# Editing a minibinder against a VRR-NUC domain protein

A tryptophan sits on a loop of the target, a VRR-NUC domain-containing protein from Methylobacterium, beside a stretch of strand and helix rich in nonpolar side chains. A 90-residue minibinder was edited against this surface, and each candidate was compared with the baseline, the best design up to that point. All structures and changes in binding came from computer modelling, and none was measured.

Target sequence: MVASSAITEQRQRASLAKRRMRDAEGPIHRSVTQYLRRSLPAGWIVTHAANKPRSAQQGAREKAMGAMAGWPDLQILGPGPNGPSAWFMEIKAPGGKLSDAQREVTDRLVDAGFPVRVVRSVEDARKAISDWRLPSTDMLIRDTSGRAA

Starting binder: SQAKAFKKLFKKYSPKFQKAFKDPDKFFKVLEKAVKAGANSPDAFEKALKKAKKKGEGDVDFSYFKGSPKAKEQLLVIAMALHNIKANAD

Modelled complex:
């Protein structure tokens, strides 16, 4: 006798797949962070969002300190044309989707003029910093200079 | 240490900002304090900055924001990003 309906089993499979995607993001997140810190010049900052509490107490503390749900996983801080600026990356496993909160924050950041890229690999991150023309020792362009300006 | 390095690069690349704020170290402290006080919207952020000015802890030239809700949001985004540096340093 099957006690669960096909809908219940489908729901369970979707929940498990969602957990597997979140678990897969960790190694990507670590690899991308290491790549960015090695590739960007001294004085540039690569840091994580502090918006993933492990307890209700930690969540309340982070909220009191201005943490925002949906903030991108990684942020790069450095000089821009008009002063300090920021570039953002959302780490996703292949097939992962932005949550509603992440989409709302992404739209807000883009409207304010800050680039945001969904990144699923170190290669995606390398492409992003190249497209953004950030200084990098790992620039893909093989030219006469090959040096960050 | 990272905040110091960032402030140094900021000075190099932001002459207009430096002109508006004579003391960049105090400016960054005021930004960080506003975010720590829970400012997560442009209006709450501006209120927190005015409170810090009233206490003599820093001076923010609000003409930098004049005519531009976008500029206010941009500064808030930078302040929140700087806050994440400190939160993650623990």
């Amino acid at each position: 006798m099957v006690a669960s309906s096909a809908i219940t089993e489908q729901r369970q499979r979707a929940s498990l797949a969602k957990r597997r995607m979140r678990d897969a993001e960790g190694p990507i997140h670590r690899s991308v962070t290491q790549y960015l810190r090695r590739s960007l010049p001294a004085g540039w900052i690569v840091t994580h969002a502090a918006n993933k509490p492990r307890s209700a107490q930690q969540g309340a503390r982070e909220k009191a300190m201005g943490a925002m749900a949906g903030w991108p996983d990684l942020q790069i801080l450095g000089p821009g044309p008009n002063g300090p600026s920021a570039w953002f990356m959302e780490i996703k496993a292949p097939g992962g989707k932005l949550s509603d909160a992440q989409r709302e924050v992404t739209d807000r950041l883009v409207d304010a003029g800050f680039p945001v890229r969904v990144v699923r690999s170190v290669e995606d991150a390398r492409k992003a910093i190249s497209d953004w023309r950030l200084p990098s020792t790992d620039m893909l362009i093989r030219d006469t200079s090959g040096r960050a300006a | 240490s990272q905040a110091k390095a960032f402030k140094k690069l900021f000075k190099k690349y932001s002459p207009k900002f430096q002109k508006a704020f004579k003391d960049p170290d105090k400016f960054f402290k005021v930004l960080e304090k506003a975010v720590k006080a829970g400012a997560n919207s442009p209006d709450a952020f501006e209120k927190a900055l005015k409170k810090a000015k009233k206490k003599g802890e820093g001076d923010v030239d609000f003409s930098y924001f004049k005519g531009s809700p976008k500029a206010k949001e941009q500064l808030l985004v930078i302040a929140m990003a700087l806050h994440n540096i400190k939160a993650n340093a623990d």

At the start, the binder's fifth helix lay across the site, with Val77 and Met80 against the target's Trp71. Its first helix met target Ile45, Leu77, Pro79 and Pro84.

## Candidate 1

With E73M/I78M, the modelled interaction got stronger. Binder Glu73 had formed a salt bridge with target Arg108. Methionine gave this up but lay against Trp71, Arg108, Leu109 and Ala112, suggesting that this largely nonpolar patch suited a flexible hydrophobic chain. At binder position 78, contact moved from target Phe114 to Pro84. Either edit could have supplied the gain, and both entered the baseline.

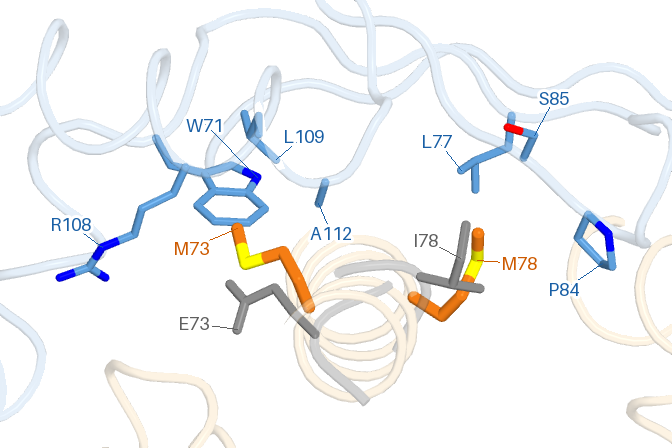
E73M/I78M near target Trp71, Pro84, Arg108 and Leu109, with old side chains in gray, new ones in orange and target residues in blue. Each close-up shows one of several predicted models, with close polar atoms joined by dashes; some don't hold up in repeat predictions, and the text doesn't count them.

## Candidate 2

A5S/M78P was predicted to be neutral. Binder Ser5 touched target Ile45 as alanine had, while Pro78 lost methionine's contact with target Pro84. Proline usually strains a helix, and the contacts did not explain its tolerance here. The baseline stayed.

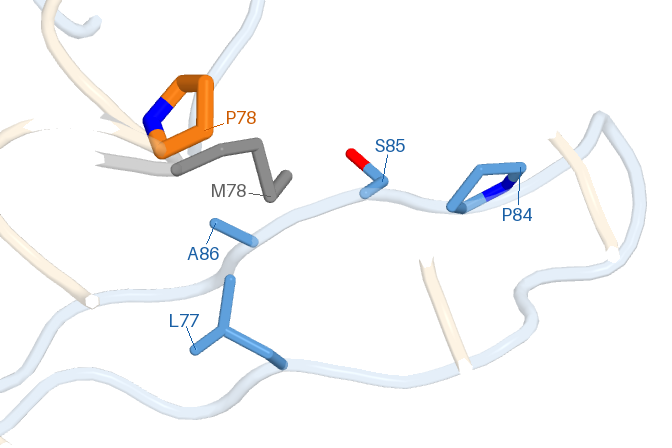
M78P beside target Leu77, Pro84, Ser85 and Ala86.

## Candidate 3

L9R/G38A/V77Y made the modelled interface deteriorate sharply, leaving no reliable pose, and was dropped. Binder Leu9 had rested on target Leu77, Gly78, Pro79 and Pro84, an unpromising place for a charge. Binder Val77 had sat among the rings of target Trp71, Phe88 and Phe114, where tyrosine may have been too large. Binder Gly38 had only grazed target Met65.

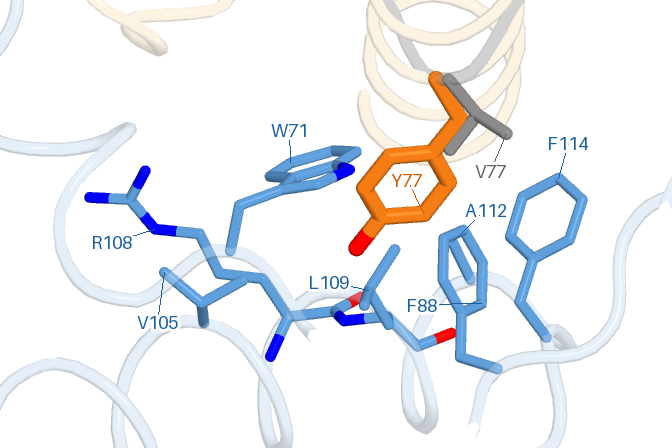
V77Y laid onto the earlier design's pose, among target Trp71, Phe88, Leu109 and Phe114.

## Candidate 4

The Q2R/N40G/A81Y variant was predicted to bind far more weakly and was set aside. Binder Ala81 had touched target Leu77, and tyrosine reached Ile45 as well. The binder shifted, however, and its Ala5, Phe6 and edited position 2 all came away from Ile45. The ring may have wedged the first helix off the target. Binder position 40 was marginal before and after.

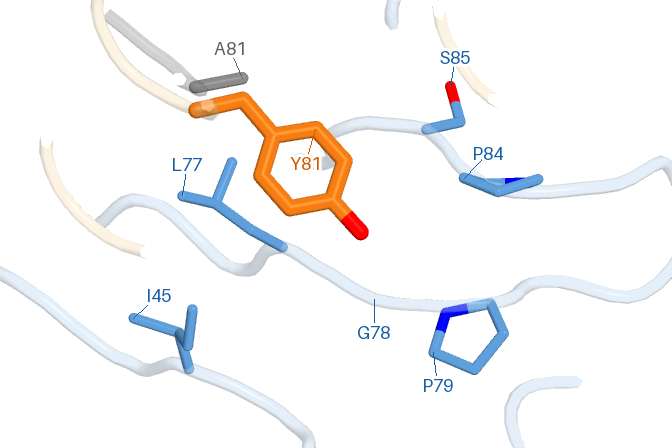
A81Y near target Ile45, Leu77 and Pro84, with the old binder laid onto the new pose.

## Candidate 5

For S14M/N84F, the modelled interaction got weaker. Binder Asn84 had touched target His48 and Ala49 and hydrogen-bonded to the backbone of Ala50. Phenylalanine added contact with Trp71 but could not make that bond, a plausible cost, and the pose moved. Binder Met14 lost serine's faint contact with target Gly83 and Pro84. Neither edit was kept.

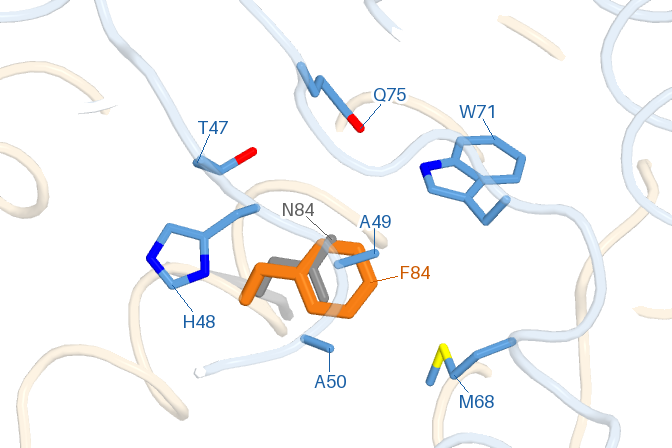
N84F beside target His48, Ala49, Ala50 and Trp71.

## Candidate 6

L9M/K70N left predicted binding about the same. Binder Met9 retained target Leu77, Gly78 and Pro84, though not Pro79, so another hydrophobic chain of similar size seemed acceptable. Binder Asn70 touched target Ala112 as lysine had. The baseline was unchanged.

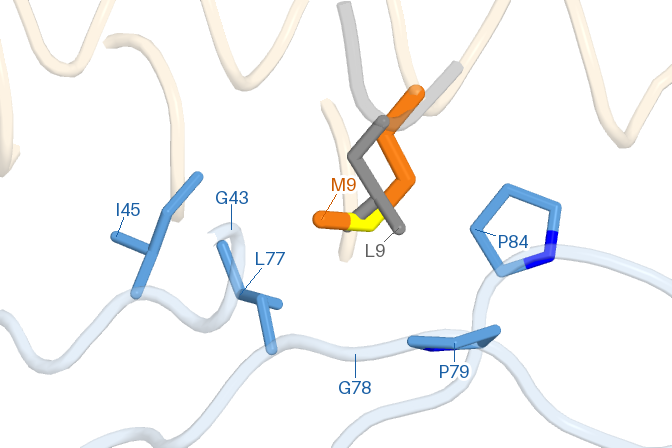
L9M against target Leu77, Gly78, Pro79 and Pro84.

## Candidate 7

K70L/L76I/A81F was predicted to be strongly deleterious and was discarded. No dependable pose emerged, so only the old contacts offered clues: binder Lys70 with target Ala112, binder Leu76 with target Trp71, and binder Ala81 with target Leu77. As in candidate 4, a ring at position 81 may have lacked room. Isoleucine's branching near the backbone could also have disturbed the helix.

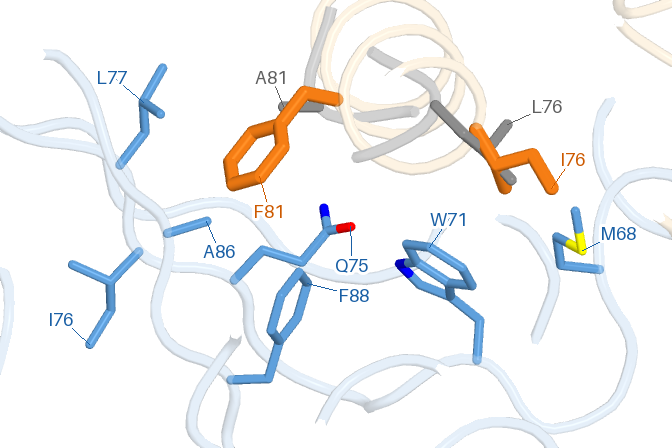
A81F/L76I near target Met68, Trp71, Gln75 and Leu77.

## Candidate 8

The modelled interface improved with K36A/F62L/Q74M. Binder positions 36 and 62 had no lasting contact with the target before or after. Met74 replaced a polar amide against target Phe114, probably a better match for that ring, and binder Lys70 now reached Phe114 too. Some contacts were lost, including binder Met73 with target Trp71, so the source of the gain was uncertain. All three edits were carried forward.

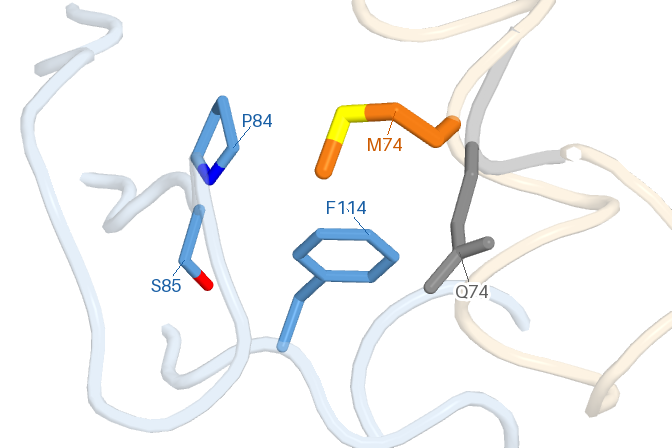
Q74M beside target Pro84, Ser85 and Phe114.

## Candidate 9

Y13Q/S63D/P69K was predicted to bind more tightly and became the baseline. Binder Pro69 had only brushed target Ala112, whereas lysine lay against it and formed a salt bridge with Asp111. At binder position 13, glutamine exchanged tyrosine's contact with target Pro79 for Gly83 and kept Pro84, which binder Phe17 now also met. Binder Asp63 stayed clear of the target. The charge pair was an appealing explanation, though it was not tested alone.

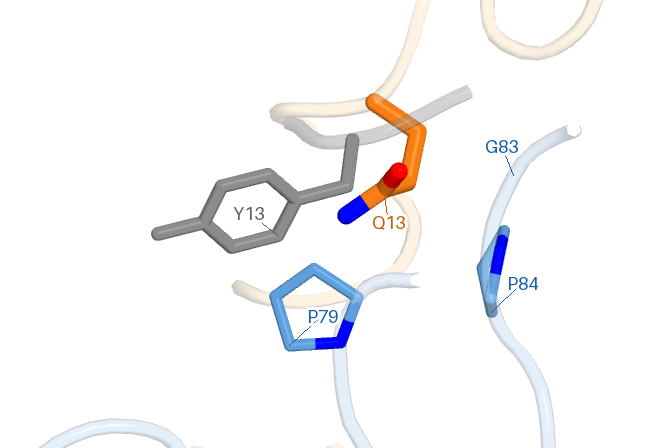
Y13Q beside target Pro79, Gly83 and Pro84.

## Candidate 10

With L9S/V77W, the modelled interaction got much weaker, and no trustworthy pose was found. Serine was probably too small and polar to replace binder Leu9 over target Ile45, Leu77, Gly78, Pro79 and Pro84. Tryptophan may have overfilled the space that binder Val77 occupied between target Trp71, Phe88 and Phe114. The pair was dropped.

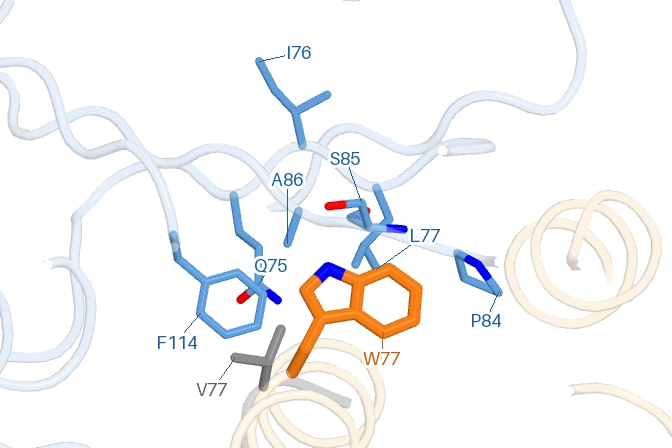
V77W laid onto the earlier design's pose, near target Gln75, Leu77, Ala86 and Phe114.

## Candidate 11

A5F/N40R/M80P was predicted to be highly deleterious, and its placement on the target was unresolved. Binder Met80 had covered target Ala67, Met68 and Trp71, and proline would both shorten that reach and risk kinking the helix. Binder Asn40 had touched target Ala67 and hydrogen-bonded through backbone to Arg108, which an arginine might repel. Binder Ala5 had just skimmed target Ile45. The baseline stood.

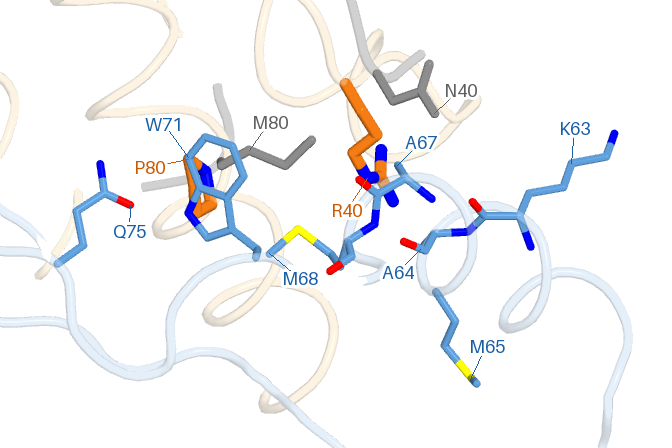
N40R/M80P laid onto the earlier design's pose, near target Met65, Ala67, Met68 and Trp71.

## Candidate 12

F10L/M74W/M80W gave weaker predicted binding and was not kept. Binder Leu10 still touched target Pro84. Binder Trp74 hydrogen-bonded to that proline's backbone and kept Phe114 but lost Ser85, while binder Trp80 kept target Met68 and Trp71 but lost Ala67. Binder Asn40 and Met73 both parted from target Arg108, suggesting that the bulky rings unsettled their neighbours.

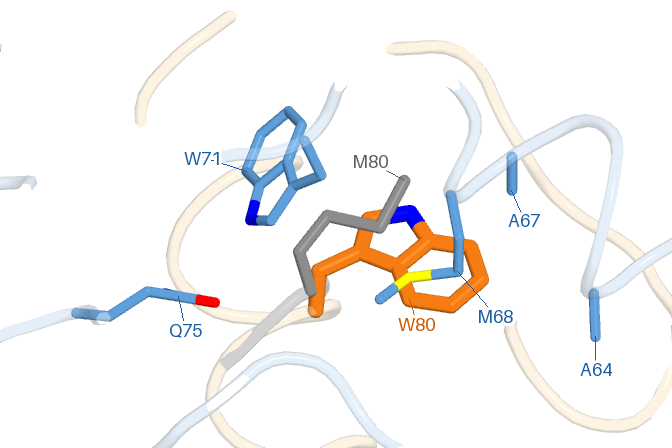
M80W beside target Ala67, Met68 and Trp71.

## Candidate 13

The modelled interface deteriorated greatly with L9E/G38V, which was rejected. Binder Glu9 held only target Ile45, abandoning leucine's contacts with Leu77, Gly78, Pro79 and Pro84. Binder Phe10, Gln13 and Phe17 lost contacts with the same target loop, consistent with a charge driving this region away. Binder Val38 lost glycine's slight contact with target Lys63 and Ala67, and may also have strained its own loop.

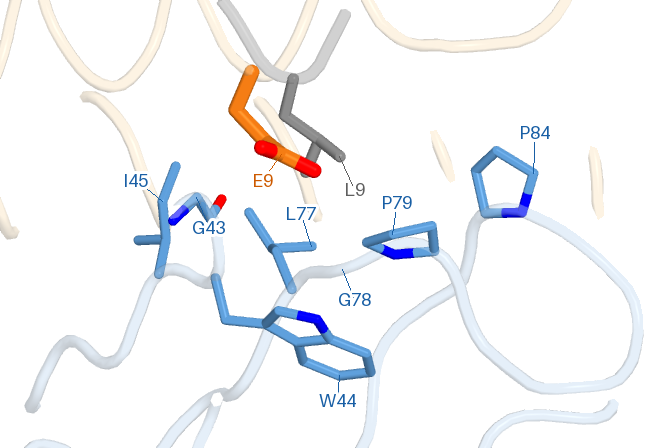
L9E near target Ile45, Leu77, Pro79 and Pro84.

## Candidate 14

A5Y/A36V/A81V was predicted to bind much more weakly and went no further. Binder Tyr5 met target Gly43 instead of skimming Ile45, and binder Val36 settled on target Ala64. Binder Val81 added target Gln75 to alanine's contact with Leu77, while binder Met80 lost target Ala67. These changes did not explain so large a decline, although crowding at position 81 would fit the earlier results.

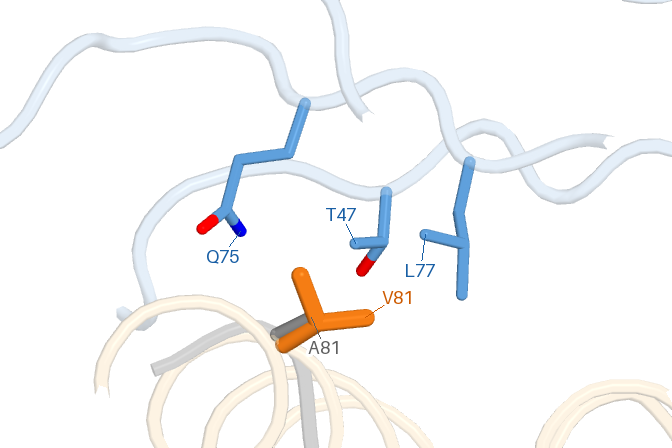
A81V beside target Thr47, Gln75 and Leu77.

## Candidate 15

M74L/M80Q/N84H proved neutral in the prediction, so the baseline remained. Binder Leu74 kept target Phe114 but lost Pro84 and Ser85. Binder Gln80 stayed on target Trp71 and traded methionine's other nonpolar contacts for hydrogen bonds to the backbone of Gly66 and Met68. Binder His84 preserved the bond to target Ala50 that phenylalanine had lost, supporting a preference for a hydrogen-bonding side chain there.

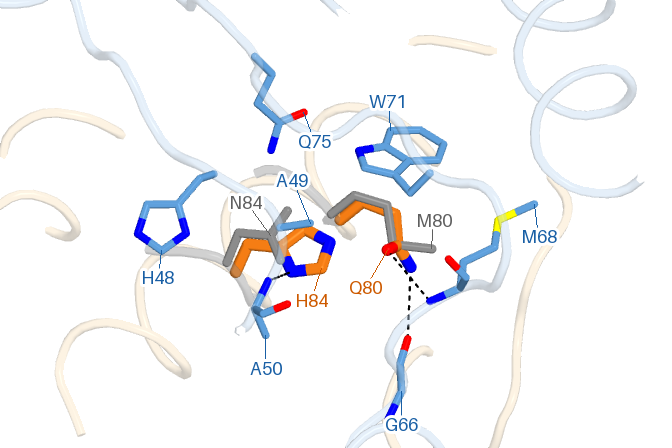
N84H/M80Q near target His48, Ala50, Gly66, Met68 and Trp71.

## Candidate 16

After F17G/I85V, the modelled interaction was far weaker, and both edits were dropped. Binder Val85 still touched target Thr47, as isoleucine had. Glycine removed binder Phe17's contact with target Pro84 and may have loosened the binder's second helix, making it the likelier cause. A new hydrogen bond from binder Lys70 to target Ser85 did not compensate.

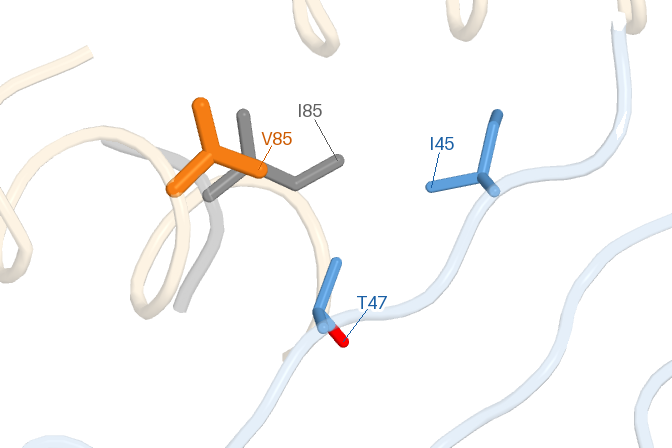
I85V beside target Ile45 and Thr47.

## Candidate 17

F6L/V77I was predicted to be beneficial, and both edits were adopted. Binder Ile77 kept valine's contacts with target Trp71, Phe88 and Phe114 and added Ala86 and Leu109, though a backbone hydrogen bond to Gln75 disappeared. One extra carbon seemed to fill a pocket for which rings had appeared too large. Binder Leu6 kept target Ile45 and released Leu77, and binder Val35 and Met80 gained target Met65. The two edits' contributions could not be separated.

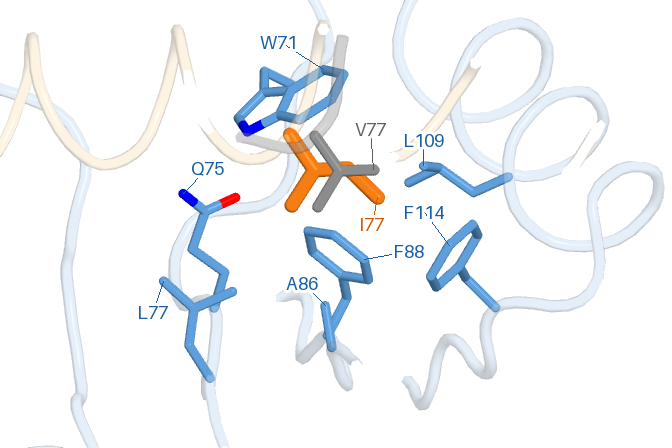
V77I among target Trp71, Ala86, Phe88, Leu109 and Phe114.

## The resulting design

Candidate 17 was the best overall, with a confidently modelled interface and much stronger predicted binding than the start. It carried F6L/Y13Q/K36A/F62L/S63D/P69K/E73M/Q74M/V77I/I78M.

Final binder: SQAKALKKLFKKQSPKFQKAFKDPDKFFKVLEKAVAAGANSPDAFEKALKKAKKKGEGDVDLDYFKGSKKAKMMLLIMAMALHNIKANAD

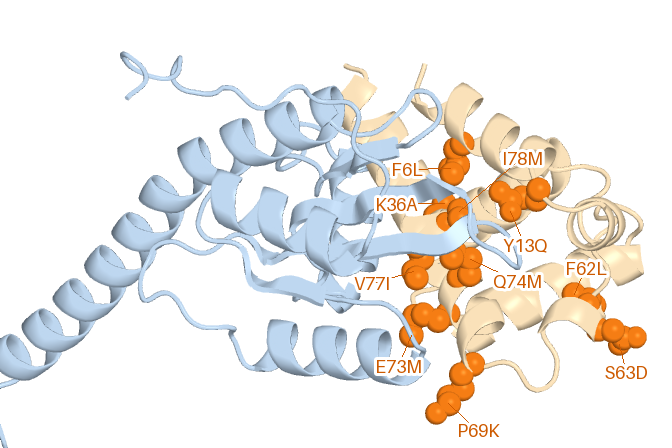
The final complex, with the target in pale blue, the binder in pale orange and side chains that differ from the start as orange spheres.

## What the predictions favored

Because edits always came in groups, these preferences were inferred. The predictions favored medium-sized aliphatic side chains on the target's hydrophobic patch around Trp71, Phe88, Leu109 and Phe114: isoleucine at binder position 77, methionine at 73, and methionine or leucine at 74. Binder position 80 accepted methionine or glutamine against Trp71. A second patch, around target Leu77 and Pro84, suited leucine or methionine at binder position 9, with Phe17 alongside.

Polar contacts flanked these patches. Binder Lys69 paired with target Asp111, asparagine or histidine at binder position 84 bonded to the backbone of target Ala50, and the unedited binder Asn88 bonded to target His48.

In the binder, the predictions argued against aromatic rings at 77, anything larger than alanine at 81, charge or serine at 9, proline or tryptophan at 80, phenylalanine at 84 and glycine at 17. Rings at 5 and replacements of Gly38 or Asn40 also appeared only in much weaker modelled complexes, though always alongside other suspect edits.